A minibinder against a Streptomyces NYN domain-containing protein

The surface that this minibinder covers on its target, an NYN domain-containing protein from Streptomyces, is a strand edge lying between two helices. The strand offers backbone hydrogen bonds, one helix presents charged side chains, and the other provides a largely nonpolar patch. All structures and binding outcomes described here come from computational prediction, not from measurement.

Target sequence: MISPPRDEPPALEAHEEEEAENAGPPTLVVDGRGIMTAGRTAASPRAPSMRLLGSALTAIRRKYPDHHVVTVIGTDTVDAVEYDEQHLVDRAIEEGHIVTVPSSSPQAALNVAQQLDATVVSMDNMLRFRAPHPWVGEQGRFIKLARVERDWVFV

Starting binder sequence: GSSIIVSLTFGISSKDRKLVEKAERILREHGVSYTVREVEEKKGIYYVVKFEVPAESDVFKEMHRLQVEVVRRRRLAEEAERRAQ

The two are predicted to dock like this:
């Protein structure tokens, strides 16, 4: 058995001055829309995929093992998941891993992340949303995710 | 900006009844309508709490903090169960 260190300093010294930035809040907000439809084209339309989402979340959790991860998905996307994957969506929702919104939009993920003081993970670069959400440009508040062939890459 | 409504669903084990009571207390204090549904699973009884709130609300932030705790307890219970096997 290992005793805790006797001289462990209080955590408050890390935040003596005004918090200019949350030093990595424990939450990542994942914009689920683009991930679930990654690789679809007009010539090859397919239902949104929970398997694609699952693979991306595995990569995200591997790179950010200490973060709480929540995925934002529109009800239209949830309803479009194939019948044989619907149970995966339902379970993810009941376990608190998915926050649903009436309609898929990158702005919904930004609004959720802003309120939770979280970092956004998205395949969308969010350039058109920087004016109403200037915090997205701050260090540590946005992570770009891309799919290269079958791999998920953090840009 | 415009207000975005988010829907949340929490599955809380009956072993964590105090978290269910805290969820209900938070929602009632903010005037939020919600449902609680009892679900029987292989591992026991869970309470499923469902509600909708504006994304920009303080209640959403409070409920998110509770969700983090619910998930943490679930992970610890699952790890303890694996070690007992």
């Amino acid at each position: 058995m290992i005793s805790p260190p006797r001289d462990e300093p209080p955590a408050l010294e890390a935040h003596e001055e005004e918090e200019a930035e949350n030093a990595g809040p424990p939450t990542l907000v994942v914009d689920g829309r683009g991930i679930m439809t990654a690789g679809r084209t007009a010539a090859s339309p397919r239902a949104p995929s929970m398997r694609l989402l699952g693979s991306a979340l595995t990569a995200i959790r591997r790179k950010y093992p200490d973060h709480h991860v929540v995925t934002v998905i529109g009800t239209d996307t949830v309803d479009a998941v194939e019948y044989d994957e619907q149970h995966l969506v339902d379970r993810a929702i009941e376990e608190g891993h998915i926050v649903t919104v009436p309609s898929s939009s990158p702005q919904a993920a930004l609004n959720v992340a802003q309120q939770l003081d979280a970092t956004v993970v998205s395949m969308d670069n969010m350039l058109r949303f920087r004016a109403p959400h200037p915090w997205v440009g701050e260090q540590g508040r946005f992570i770009k995710l891309a799919r290269v062939e079958r791999d998920w890459v953090f840009v | 900006g415009s207000s975005i409504i988010v829907s949340l669903t929490f599955g809380i084990s009956s072993k964590d009844r105090k978290l269910v009571e805290k969820a209900e207390r938070i929602l009632r204090e903010h005037g939020v309508s919600y449902t609680v549904r009892e679900v029987e699973e292989k591992k026991g009884i869970y309470y499923v709490v469902k509600f909708e709130v504006p994304a920009e609300s303080d209640v959403f932030k409070e409920m998110h903090r509770l969700q983090v705790e619910v998930v943490r307890r679930r992970r610890l219970a699952e790890e303890a169960e694996r070690r007992a096997q």

The binder's first strand runs along the target's edge, with S7 bonded backbone to backbone with target T100, and V6 and L8 resting on target V99. Binder I4 and F60 cover the nonpolar patch, H64 hydrogen-bonds to target T27, and R37 forms a salt bridge with target E94. Each mutant of the binder is made from, and compared with, the best design so far, called the baseline.

The first mutant combines T9S and K50R, and predicted binding is stronger. In the first strand, T9 leans on target I93 and E94, whereas S9 hydrogen-bonds to the backbone of I93 and pairs its own backbone with target G96. In the third strand, R50 grazes target I93, where lysine has no lasting contact. Binder E41 also gains a salt bridge with target R91, while L8 leaves target V99. The smaller serine may let the strands pair more closely, but its effect cannot be separated from that of R50. Both substitutions enter the baseline.

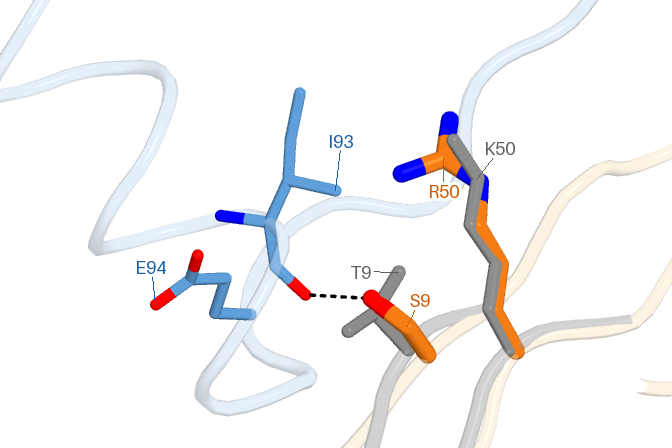
T9S and K50R near target I93 and E94, with the old binder laid onto the new pose, old side chains in gray, new ones in orange and target residues in blue. The close-ups each come from a single predicted structure, whose polar contacts are dashed; the description keeps to bonds found in a majority of the models.

With F60I and R72K, both in the second helix, predicted binding is essentially unchanged. F60 spans target V112, Q115 and L116, and the smaller isoleucine keeps the latter two. Position 72 makes no steady contact with either side chain. The patch seems to tolerate a smaller hydrophobic partner, and the baseline stands.

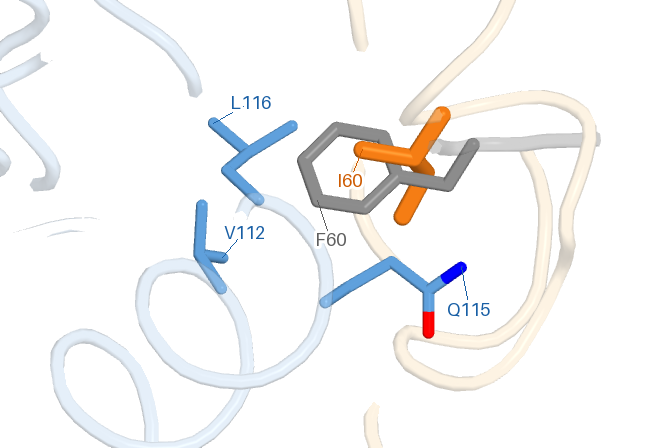
F60I beside target V112, Q115 and L116.

The pair G11F and V68I is predicted to improve binding. G11, in the first strand, offers only a backbone hydrogen bond to target E94; phenylalanine replaces this with packing against E94 and E95. Glutamate has a nonpolar stem beneath its charge, which a ring can plausibly cover. In the second helix, I68 meets target P25 and H68 just as valine does. Binder S9 trades its backbone bond with target G96 for contact with E94, and L8 returns to target V99. Either substitution could supply the gain, and both are carried forward.

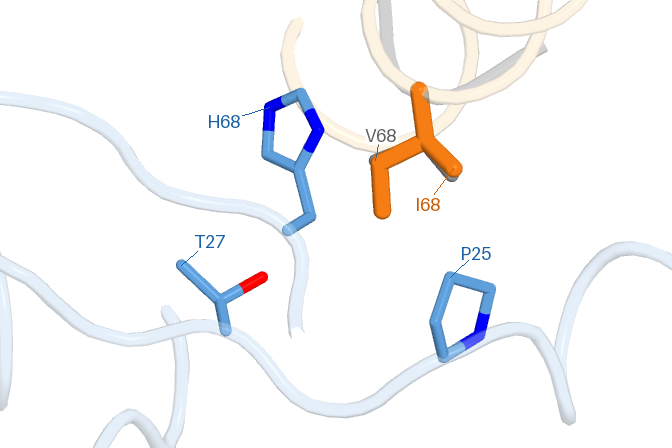
Binder V68I beside target P25, T27 and H68.

S7D together with F11Y makes predicted binding much weaker. The backbone bond between S7 and target T100 disappears, leaving D7 only skimming T100, V101 and P102. Y11 lies against target I93 instead of E94 and E95, and the whole binder shifts, taking V6 off target V99. Aspartate is generally a poor strand former, so disrupted pairing is a reasonable explanation, although this mutant alone cannot exclude the tyrosine. Neither substitution is kept.

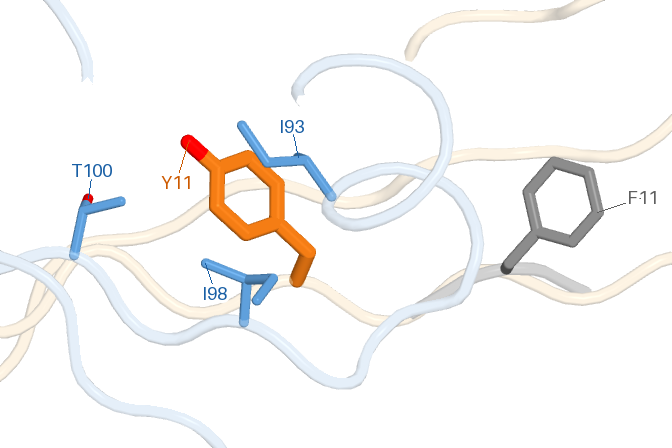
F11Y with target I93, I98 and T100, the old binder laid onto the new pose.

The loop substitutions A55I and E56K leave predicted binding about the same. Alanine hardly reaches target V112 and Q115, while isoleucine settles against both and against N111. Position 56 only brushes Q115, whichever charge it carries. Binder I4 meanwhile loses target N111, which may offset the added packing. The baseline is retained.

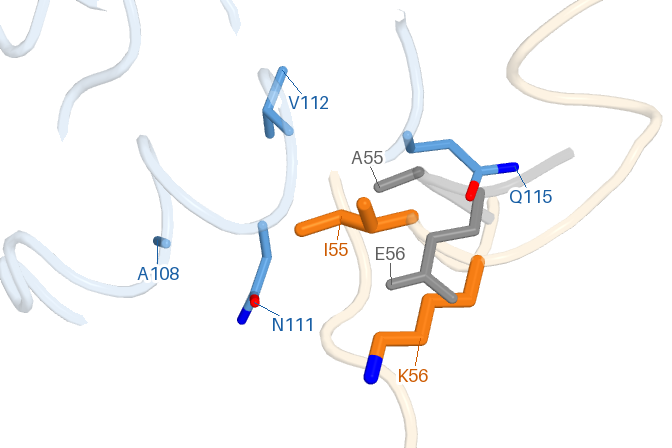
A55I and E56K near target A108, N111, V112 and Q115.

When E56K is paired with R75K, predicted binding holds level. K56 again stays at the fringe of target Q115. In the second helix, R75 sits near the like charge of target R61, and lysine has no steady contact there. Any relief of repulsion may be small, or balanced by the loss of binder R74's hydrogen bond to the backbone of target E95. The pair is not adopted.

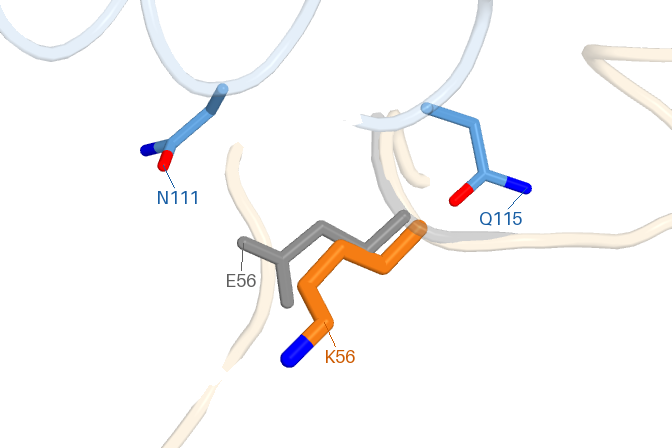
E56K near target N111 and Q115.

F10L and R74E produce no appreciable change in predicted binding. F10, in the first strand, has only a glancing contact with target E94, and leucine has none. E74 gives up the arginine's hydrogen bond to the backbone of target E95. That bond appears dispensable here, though new contacts from binder E56 to target Q115 and from binder R65 to target E21 may compensate. The baseline stays as it is.

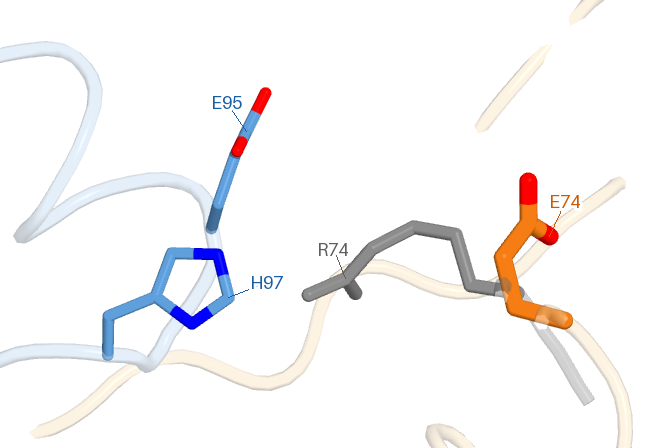
R74E near target E95 and H97.

For the mutant carrying Q67N and V71I, predicted binding is improved. Both positions lie in the second helix. Q67 is only loosely in touch with target H68 and G96, whereas the shorter asparagine hydrogen-bonds to the G96 backbone. V71 rests on target H68, and isoleucine rests on target H97 instead. Binder L8 also moves from target V99 to G96. Together these changes suggest a closer fit around the loop leading into the target's edge strand, and both substitutions join the baseline.

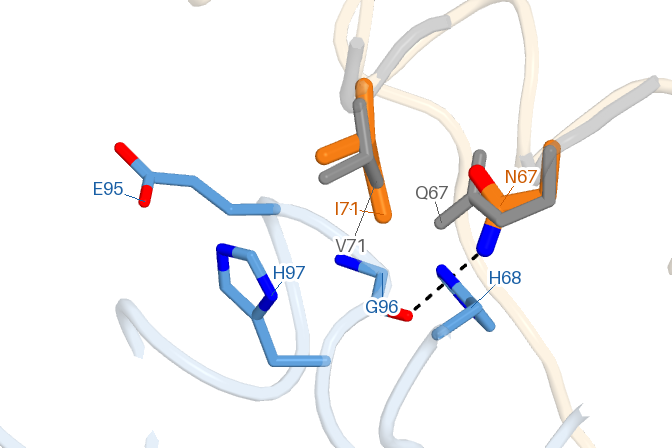
Q67N and V71I with target H68, E95, G96 and H97.

L8I with R74V is predicted to impair binding. I8 contacts target V99 in place of G96, and V74 loses both the hydrogen bond and the packing that arginine makes with target E95. Binder F11 also parts from target R91. Since an earlier baseline tolerates losing R74, suspicion falls on position 8, where a side chain branched close to the backbone may fit less well, but neither substitution is tested alone. The mutant is set aside.

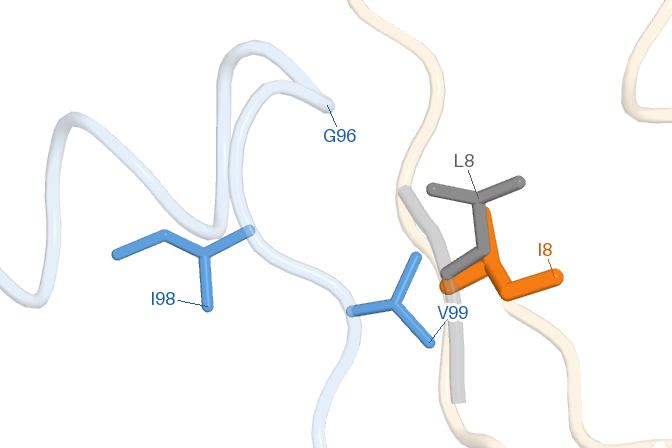
L8I beside target G96, I98 and V99.

After S7H and F11K, predicted binding is much as before. H7 preserves the backbone bond to target T100, so this bond does not require serine. K11 lies along target E94 and E95 as the ring does and adds salt bridges to both. However, it also brings positive charge near target R91, which loses its salt bridge to binder E41. The electrostatic gains and costs may cancel, and the baseline remains.

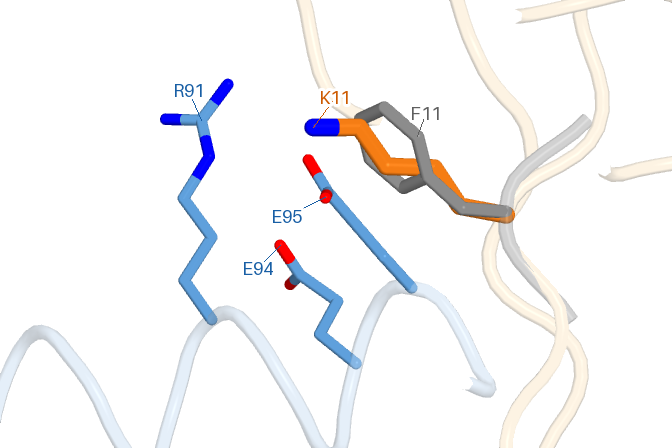
F11K among target R91, E94 and E95.

The combination of E41I and R65L is predicted to be neutral for binding. Isoleucine in the second strand removes the salt bridge from E41 to target R91, and binder F11 also loses R91. In the second helix, position 65 exchanges a faint contact with target E21 for one with target N22. The bridge apparently contributes little, as is common for ion pairs exposed to water. Neither change is carried forward.

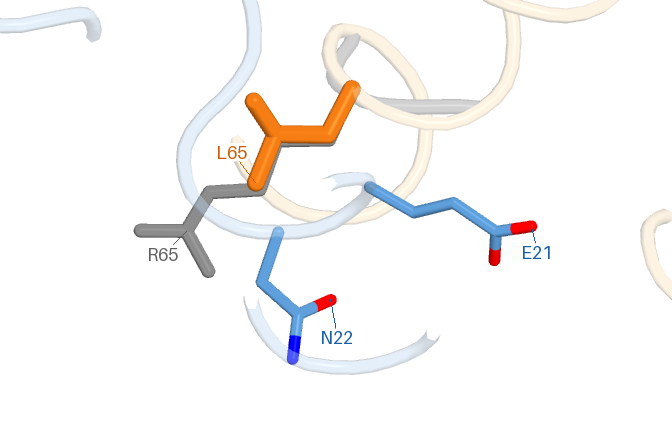
R65L near target E21 and N22.

V39H and K61T leave predicted binding effectively unchanged. Position 39, in the second strand, remains at the margin of target E94, with histidine also approaching R91. In the second helix, the salt bridge from K61 to target D117 gives way to a hydrogen bond from threonine to target Q115. One polar contact seems to stand in for the other, and the baseline is kept.

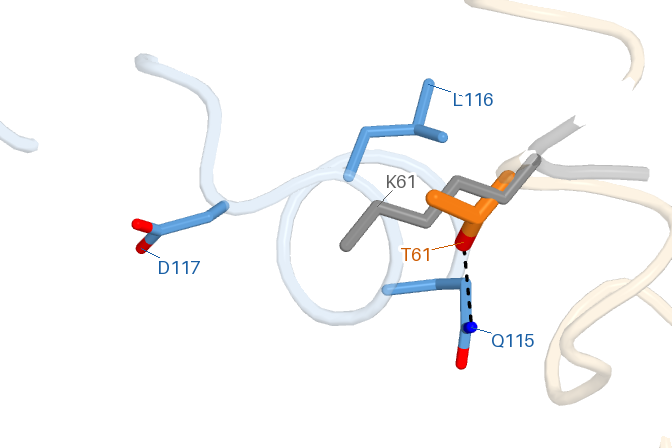
K61T beside target Q115, L116 and D117.

With L8Q and N67H, predicted binding is greatly reduced. In the baseline, L8 and N67 converge on target G96, one by packing and the other by a hydrogen bond. The mutant cannot be placed reliably on the target, so its contacts are unknown. A polar amide at position 8 may be costly to bury, and a histidine ring may not reproduce the asparagine's bond. Both substitutions are discarded.

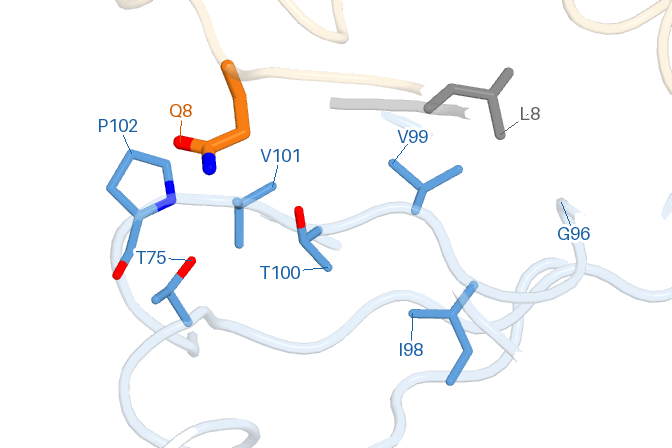
L8Q laid onto the earlier design's pose, near target G96, I98, V99 and T100.

L8A and A55R are predicted to impair binding severely. No trustworthy arrangement of the complex emerges, so only the old contacts can guide an explanation. Alanine removes most of the side chain that meets target G96, while arginine puts a long, charged group where A55 just reaches target V112 and Q115. Either could be harmful, though a change at L8 is common to this and other weakened mutants. The baseline stands.

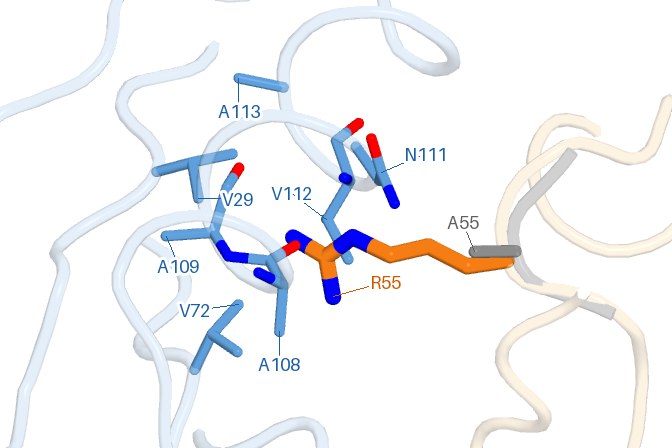
A55R laid onto the earlier design's pose, near target A108, N111 and V112.

The mutant with V39I and R65A roughly matches the baseline in predicted binding. Isoleucine, like valine, only grazes target E94, and alanine drops the arginine's slight contact with target E21. Both positions appear peripheral to recognition, and the substitutions are not retained.

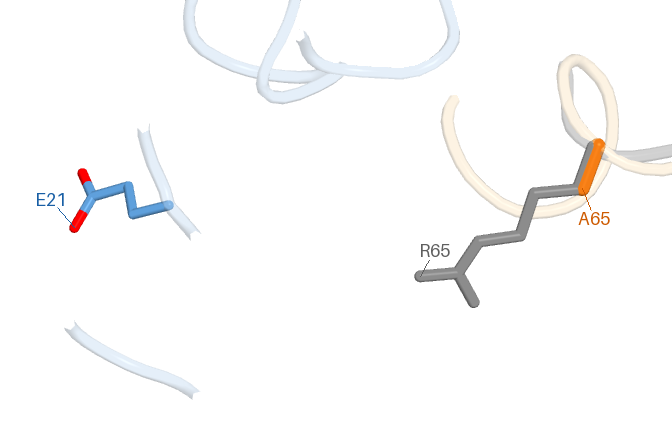
R65A near target E21.

With I4Y and F11Y, predicted binding stays about the same. In the loop before the first strand, Y4 keeps the isoleucine's contacts with target A108 and N111 and exchanges V101 for Q107. Y11 still covers target E94 and E95, and hydrogen-bonds to R91 where phenylalanine packs against it. This tolerance of tyrosine points to S7D as the likelier cause of the large loss with S7D and F11Y. The baseline is unaltered.

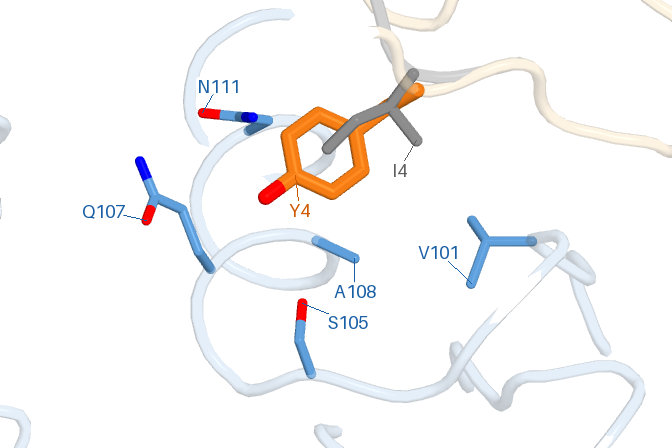
I4Y among target V101, Q107, A108 and N111.

The best design overall therefore carries T9S, G11F, K50R, Q67N, V68I and V71I. Its predicted binding is far stronger than that of the starting design, and its interface is modelled with confidence.

Final binder sequence: GSSIIVSLSFFISSKDRKLVEKAERILREHGVSYTVREVEEKKGIYYVVRFEVPAESDVFKEMHRLNIEVIRRRRLAEEAERRAQ

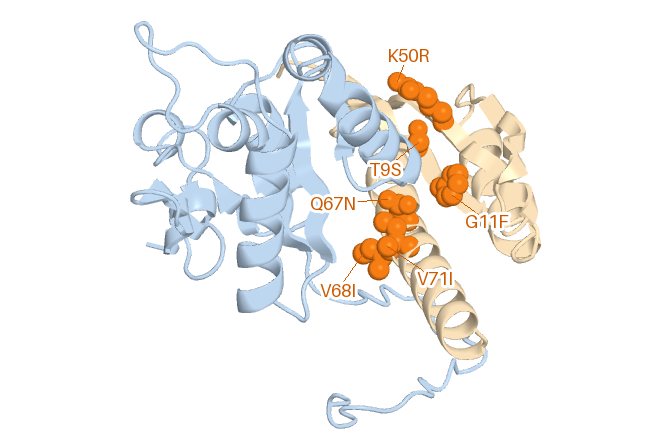
The final complex, with the target in pale blue, the binder in pale orange and side chains that differ from the start as orange spheres.

The predictions favor a binder that pairs a strand with the target's edge, through backbone bonds from position 7 to target T100 and from position 9 to target G96. Serine or histidine serves at 7, accompanied by valine at 6, leucine at 8 and serine at 9. Position 11 suits a side chain long enough to lie across target E94 and E95, whether phenylalanine, tyrosine or lysine. From the second helix, the favored combination is asparagine at 67 for the backbone of target G96, isoleucine at 68 for target P25 and H68, and isoleucine at 71 for target H97. Hydrophobic or aromatic residues at 4 and 60 cover the target helix bearing A108 and L116. Binder R37 and H64 supply polar contacts in both the starting and final designs, but their importance is untested.

The predictions show no net benefit from the changes tried at binder positions 39, 41, 56, 61, 65, 72 and 75. They argue against aspartate at 7 and against replacing L8, since every mutant that shortens it, rebranches it or makes it polar has weaker predicted binding. The accompanying substitutions, A55R, R74V and N67H, remain suspect too, because each appears only alongside a change at L8.